Designing a minibinder against Ramlibacter SenC

The starting design was a helical minibinder of 88 residues, directed at the electron transporter SenC from Ramlibacter. All structures and binding outcomes here were computed by a model, and none was measured.

Target sequence: MLVNQDNVPVRFYEDLVRGRHVIAINFMYAQCSDICPSTTANLVRVQALLGERLGREVRMASISVDPERDTPNILKAYARTFGARSGWQFFTGRSKDITRLRRHLGAFERDPELDRDKTQHTGMVVYGNESRGRWGRVSALADPQRIFESITRWA

Starting design: NSKKNVKDFEDVKIKLAAFVFSLYVKFFEYLGDKEAEEIEELLQGLEGIEKAAELLLKVLEKQNADKKEIEKLRELFKQYIELKKKNQ

In silico complex, binder last:
């Protein structure tokens, strides 16, 4: 169970993944001052490229890896600052649930010390169309056009 | 003077906003009530990011906060100002 920026409980598979749309997922946290400024800039550009497809054929989900500090209100302020539209939601939740989800999506490091470093999990976008059985990954630091093309490939 | 300069300015503006937001949250306890309210208001989009960055930088320097973060903010703000001039 995740909680979005409007403090609404959201089930990962049933509410975000299941359906005919592409879901594009990245990991972030509000206090991330290293790579998140660059990945956020890329995703704002991807949102612009998606246009009206965002919230229809494609949905974007940014999931916090620092849920202890990233409250729904903090994520809502973050979303507002960057003009995130309704098809781009931000999620917090219990630390245990976030870690399980992160590992399930392949955002983990075998070295436990690296895996505990939150910045190690913020460099990728995982995307998929469950109805087509297609999943992929792309660097969140890639050119926004490449991220956009990757995400829309199976829409 | 090119389409690339406009794109670069837009990217730097967003990066600056994200970096300012991150430091605002990280160093919230260093802010007085008025400063926190002002920065929060300025972060209601990208329009106020220049003033938010200036105010935050001033507060963090006065409080002798994390020198590494202050230097990164100063460098990014300098990039922002330079690109802003090229797009004016």
């Amino acid at each position: 169970m995740l909680v979005n920026q409007d403090n609404v409980p959201v089930r990962f598979y049933e509410d975000l993944v299941r359906g005919r749309h592409v879901i594009a997922i990245n990991f972030m946290y509000a206090q991330c001052s290293d790579i998140c400024p660059s990945t956020t800039a890329n995703l704002v550009r991807v949102q612009a490229l998606l246009g009206e497809r965002l919230g229809r054929e494609v949905r974007m989900a940014s999931i916090s890896v620092d849920p202890e500090r990233d409250t729904p209100n903090i994520l809502k302020a973050y979303a507002r600052t960057f003009g995130a539209r309704s098809g781009w939601q931000f999620f917090t939740g219990r630390s245990k649930d976030i870690t399980r989800l992160r590992r399930h999506l392949g955002a983990f490091e075998r070295d436990p010390e690296l895996d505990r470093d939150k910045t190690q999990h913020t460099g990728m976008v995982v995307y998929g169309n469950e109805s087509r059985g297609r999943w992929g990954r792309v660097s969140a630091l890639a050119d926004p056009q490449r991220i956009f093309e990757s995400i829309t490939r199976w829409a | 003077n090119s389409k690339k300069n406009v794109k670069d300015f837009e990217d730097v503006k967003i990066k600056l906003a994200a970096f300012v937001f991150s430091l605002y949250v990280k160093f919230f306890e260093y802010l007085g009530d008025k400063e926190a309210e002002e920065i929060e208001e300025l972060l209601q989009g990208l329009e106020g990011i220049e003033k938010a960055a200036e105010l935050l930088l001033k507060v963090l320097e006065k409080q002798n906060a994390d020198k590494k973060e202050i230097e990164k903010l100063r460098e990014l703000f300098k990039q922002y100002i330079e690109l802003k001039k090229k797009n004016q």

The binder's first helix made most of the interface. Its K7 and D11 engaged target R45, while I14, K15, A17 and A18 covered a largely nonpolar helical surface including target P37, A41, V44 and F82. Further along, binder F19, F21, S22, V25 and K26 met the target's A30 to S33 loop, with F21 also reaching target A77 and Y78. Elsewhere, binder L43 and L46 touched target T81 and F82, respectively, and binder E69 hydrogen-bonded to target S33.

Each trial changed the working design, meaning the best so far, which was initially the starting design. Changes always refer to binder residues.

Trial 1 was E10Q/L43F. E10, in the first helix, grazed target R45, and L43, in the second, made a backbone hydrogen bond to target T81. Recognition of the target was predicted to deteriorate. Q10 had no stable contact, and F43 only brushed target R80 and T81, without the hydrogen bond. Losing that bond or the negative charge near the arginine could have been responsible.

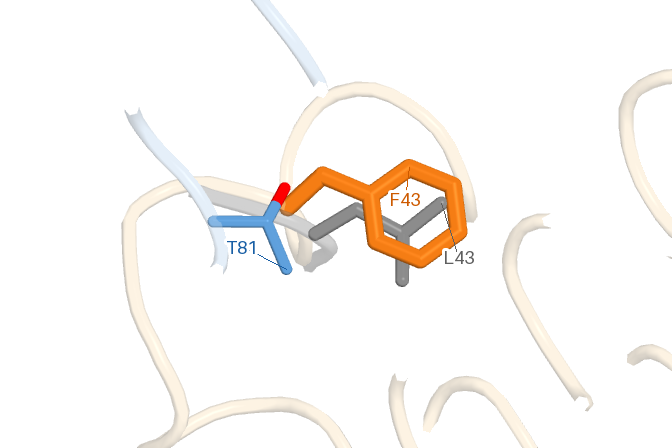
L43F beside target T81, with the old side chain gray, the new one orange and target residues blue. Only one of the repeated predictions is pictured each time, with dashes for its possible hydrogen bonds; the description keeps to bonds found in a majority of the models.

Trial 2 was L46Q/K72R. L46, in a loop, rested on target F82, while K72, in the fourth helix, had no lasting contact. The modelled hold on the target became far looser. Q46 and R72 hydrogen-bonded to the target backbone at T81 and S33, respectively. These bonds, which compete with water, perhaps could not repay the loss of leucine against an aromatic ring.

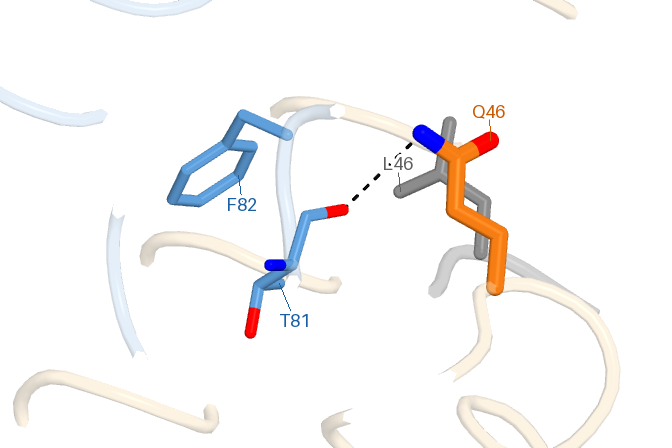
L46Q with target T81 and F82.

Trial 3 was N64G, at a loop position with no steady target contact. The variant was predicted to bind less strongly. Glycine made no contact either, so the interface offered no explanation, though a more flexible loop might have mattered.

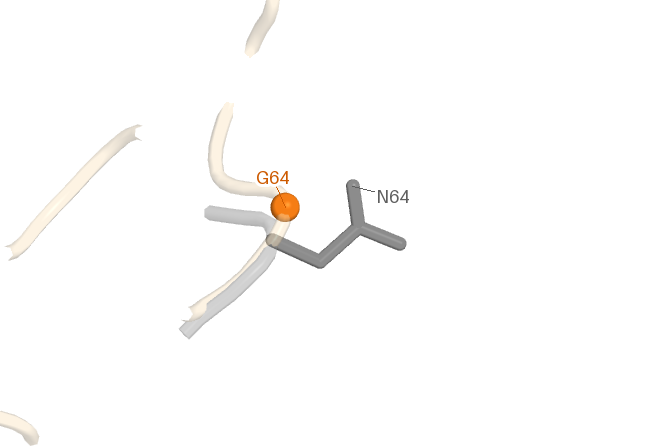
N64G, with no target residue near enough to draw.

Trial 4 was K7E/K72E. K7 lay against target R45 and made a backbone hydrogen bond to it, whereas K72 had no regular partner. The computed complex was less tight than that of the working design. E7 only skimmed the arginine, and E72 found no partner. Placing an acid near a positive residue apparently did not make up for the lost contact, although either change could have contributed.

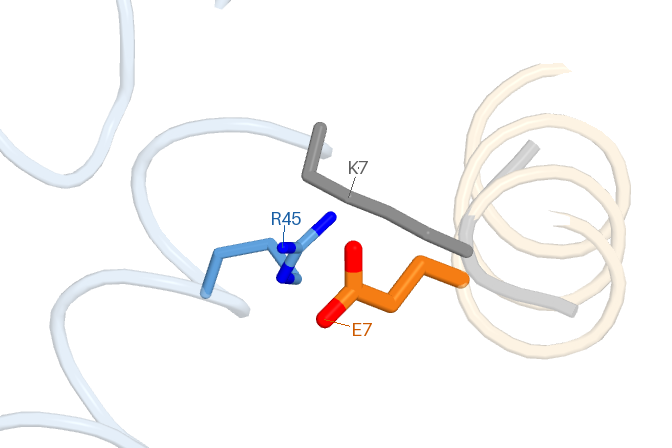
K7E next to target R45.

Trial 5 was A18M/L43S. A18 sat against target P37 and F82, and L43 supplied the backbone bond to target T81. Together the changes made predicted binding much worse, and the model could not place the binder reliably. Methionine may have overfilled a space suited to alanine, or serine may have weakened the binder's second helix.

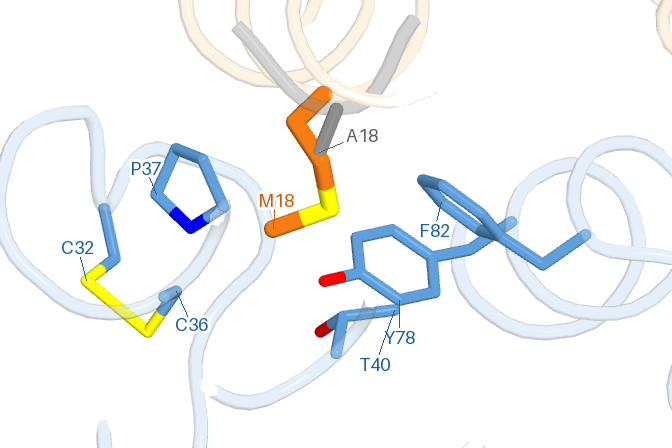
A18M among target residues including P37, Y78 and F82.

Trial 6 was F28L, at a first-helix position lacking stable contact with the target. Recognition was expected to continue about unaltered, and the working design kept F28. Leucine also stayed clear of the target, suggesting that either hydrophobic side chain could serve here.

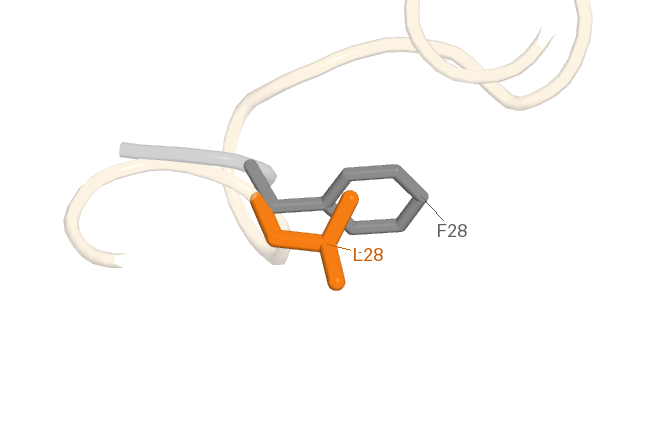
F28L, with no target residue close enough to show.

Trial 7 was G45V. This loop glycine lightly touched target R80 and T81. The predicted hold was much looser. V45 grazed only T81, and the backbone bond between binder K7 and target R45 disappeared. Glycine allows backbone angles that branched valine resists, so a distorted loop may have shifted the whole binder.

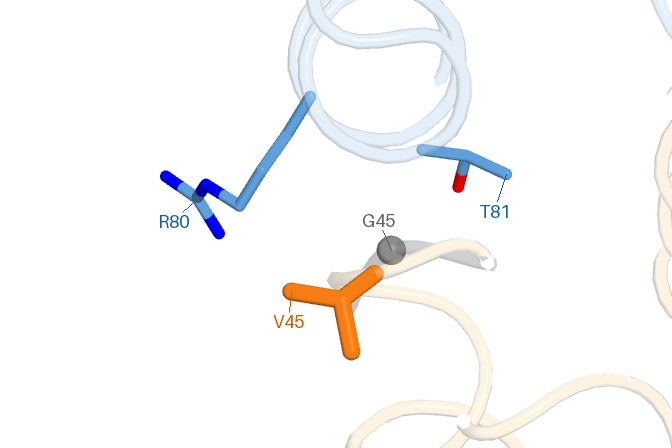
G45V near target R80 and T81.

Trial 8 was L46E, replacing the leucine that lay on target F82. The variant was computed to bind far less strongly, and no dependable binding arrangement emerged. A carboxylate is costly to bury against a phenyl ring. As with glutamine earlier, the likely problem was polarity at a position suited to a nonpolar side chain.

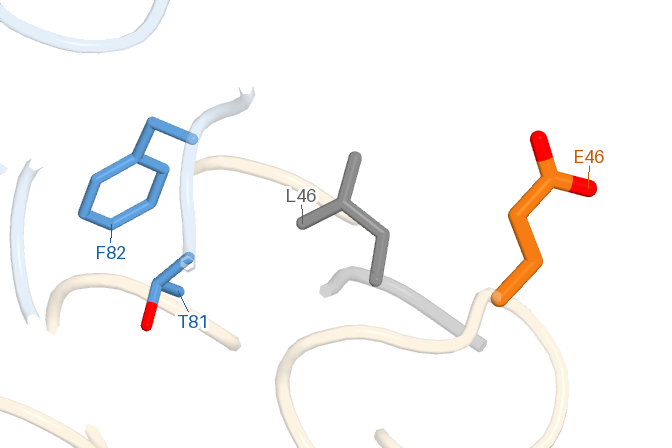
L46E with target T81 and F82.

Trial 9 was E10D/F21Y. E10 was at the fringe of target R45, and F21 nestled against target A30, A77 and Y78. The modelled complex was far less tight than the working design's. D10 still grazed the arginine, while Y21 kept the ring's contacts and added a hydrogen bond to the backbone of target I74. The contacts did not explain the decline. Burying a hydroxyl or putting aspartate in a helix might have been costly.

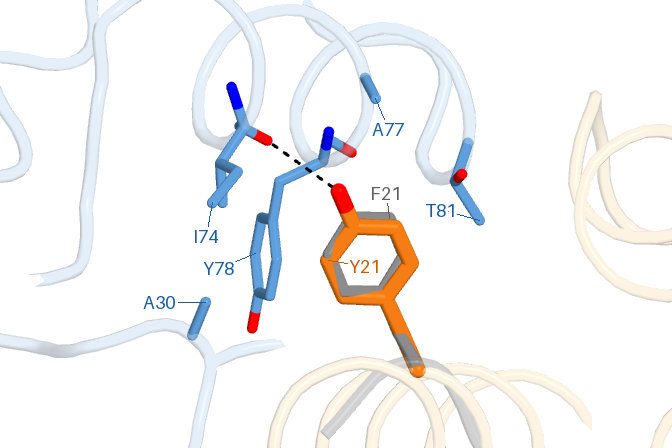
F21Y among target A30, I74, A77, Y78 and T81.

Trial 10 was K26R, where lysine leaned on target Q31. The change made little difference to predicted binding, and K26 stayed. Arginine preserved the packing and added hydrogen bonds to the backbone of target Q31 and to target S33. Such bonds may gain little when water can satisfy the same groups.

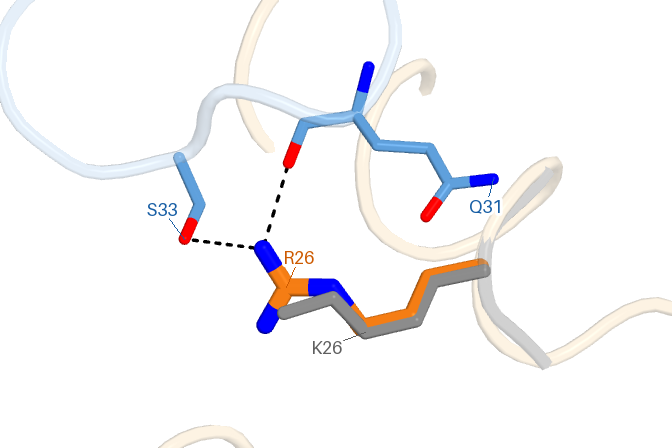
K26R with target Q31 and S33.

Trial 11 was S22V/K26Y. S22 lay against target Q31 and S33, and K26 against Q31. Recognition was predicted to deteriorate sharply, with no trustworthy placement of the binder. Branched valine or the rigid tyrosine ring may have crowded the target loop, but the trial could not separate them.

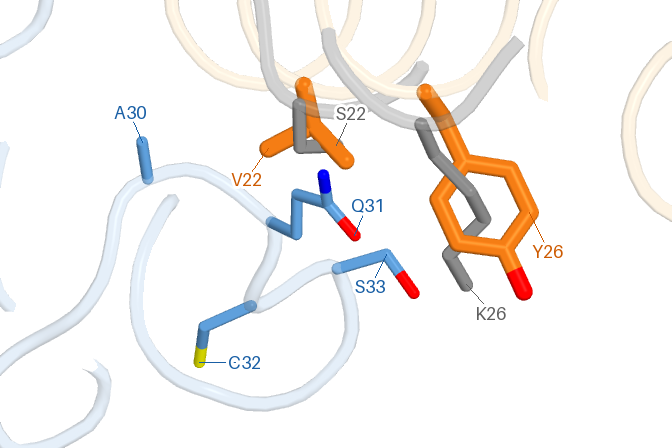
S22V/K26Y facing the target's A30 to S33 loop.

Trial 12 was S22A/K72S. Again, S22 touched target Q31 and S33, while K72 had no persistent contact. The modelled hold became tighter, and both changes entered the working design. A22 kept the serine's contacts, and S72 made no steady ones. Alanine favors helices and has no hydroxyl to bury, a plausible advantage, though this trial alone could not assign the credit.

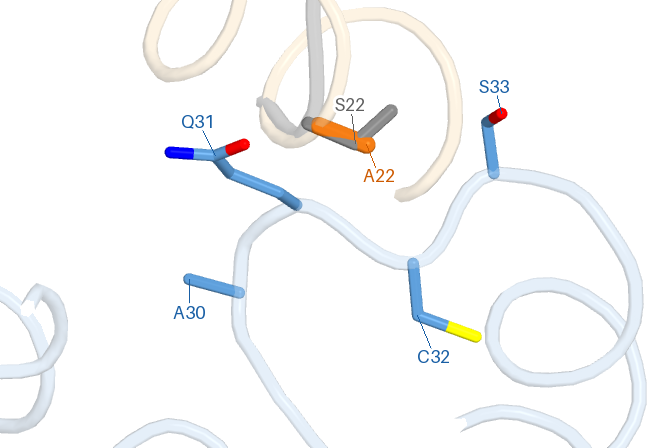
S22A against target A30, Q31, C32 and S33.

Trial 13 was A18F/K26E. A18 contacted target P37 and F82, and K26 contacted target Q31. The variant was expected to bind far less strongly, and its position on the target was uncertain. Like methionine, phenylalanine may have been too large for position 18, but the charge reversal at 26 was another possible cause.

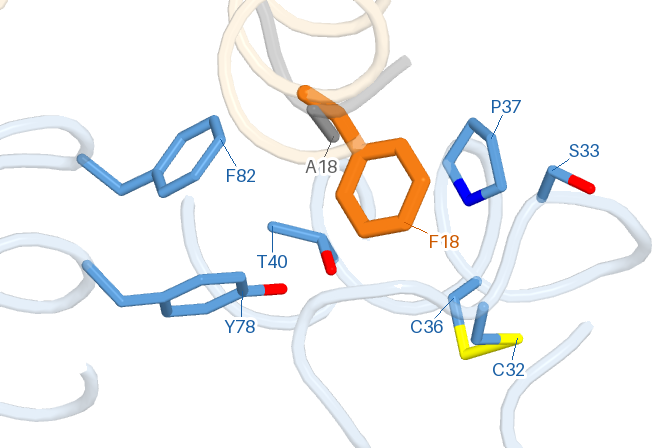
A18F among target residues including C36, P37, Y78 and F82.

Trial 14 was G45N/L46K. G45 brushed target R80 and T81, and L46 covered target F82. The predicted complex was much weaker than the working design's. Neither new residue held a contact. Binder Q44 gained a hydrogen bond to target T81, while binder L43 lost its own. The loop seemed to have rearranged, consistent with the earlier costs of replacing either residue.

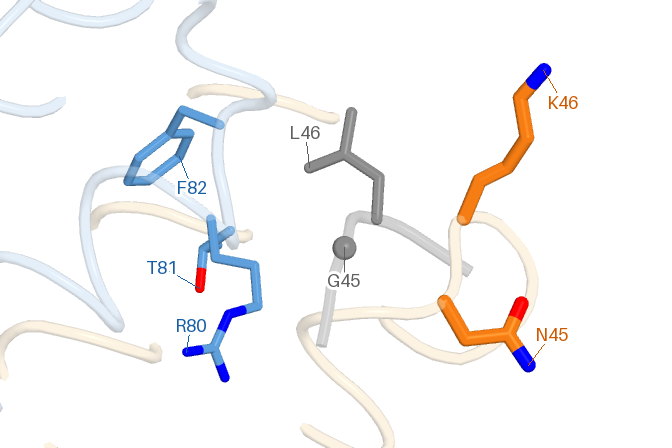
G45N/L46K near target R80, T81 and F82.

Trial 15 was A22Y/G45T. A22 sat against target Q31 and S33, and G45 at the edge of target R80 and T81. The pair made computed binding far worse and left no reliable model of the complex. Tyrosine probably needed more room than the target loop allowed, and threonine is branched like the valine tried at 45. Either might have sufficed.

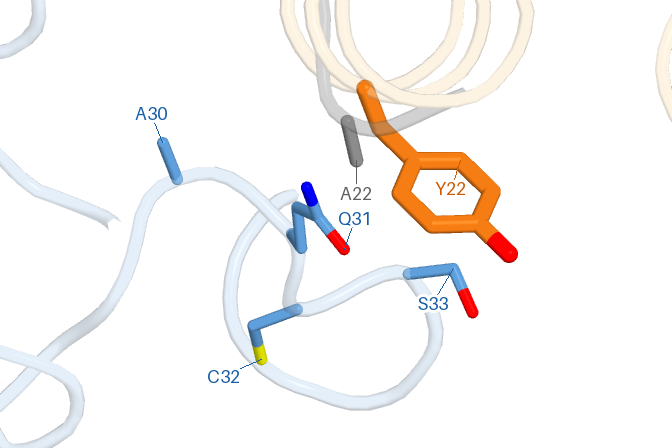
A22Y facing the target's A30 to S33 loop.

Trial 16 was A22S, at the alanine touching target Q31 and S33, with binder S72 retained. Recognition was predicted to deteriorate greatly, although serine touched the same residues. This isolated position 22 and showed that the earlier gain depended on alanine. Since the partners were unchanged, helix stability or the cost of burying a hydroxyl seemed the likelier reasons.

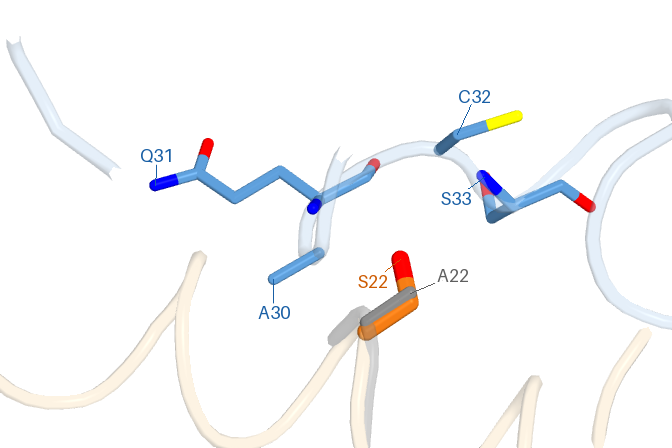
A22S beside target A30, Q31, C32 and S33.

Trial 17 was I14L. The isoleucine packed against target T40, A41, V44 and F82. The predicted hold became tighter, and L14 was carried forward. Leucine kept A41, V44 and F82 but let go of T40, and binder L46 no longer packed against target F82. The gain therefore did not seem to come from broader contact. Leucine's shape or its stronger preference for helices may have suited the site.

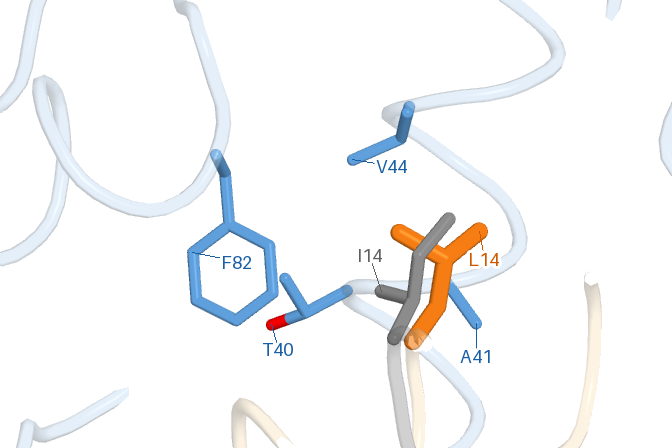
I14L with target T40, A41, V44 and F82.

The best design overall was I14L/S22A/K72S, predicted with a confident interface to bind far better than the start. In its model, binder Q44 packed against and hydrogen-bonded to target R80, while the starting salt bridge from binder D11 to target R45 was no longer evident.

Final design: NSKKNVKDFEDVKLKLAAFVFALYVKFFEYLGDKEAEEIEELLQGLEGIEKAAELLLKVLEKQNADKKEIESLRELFKQYIELKKKNQ

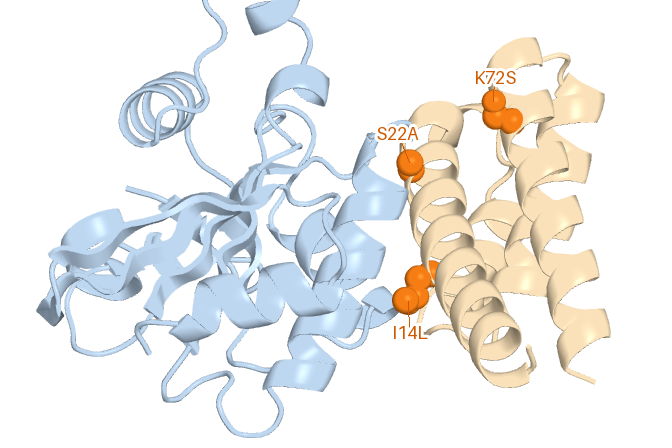
The final complex, with the target pale blue, the binder pale orange and the side chains changed by I14L/S22A/K72S as orange spheres.

For this target, the predictions favored a closely fitting, largely nonpolar face on the binder's first helix. The clearest preferences were leucine at 14, against target A41, V44 and F82, and alanine at 22, against target Q31 and S33. Small A18 and aromatic F21 were also favored, though their replacements were only tested in pairs. Binder K15, A17, F19 and V25 completed this face but were never varied.

Around it, the predictions favored keeping binder K7 by target R45, L43 by target T81, and lysine or arginine at 26 by target Q31. In the binder's loops they favored glycine at 45, asparagine at 64 and leucine at 46, even though L46 had lost its target contact by the end. They argued against bulk at 18 and 22, a hydroxyl at 22, branching at 45 and polar side chains at 46. Extra hydrogen bonds were by themselves a poor guide to stronger predicted binding.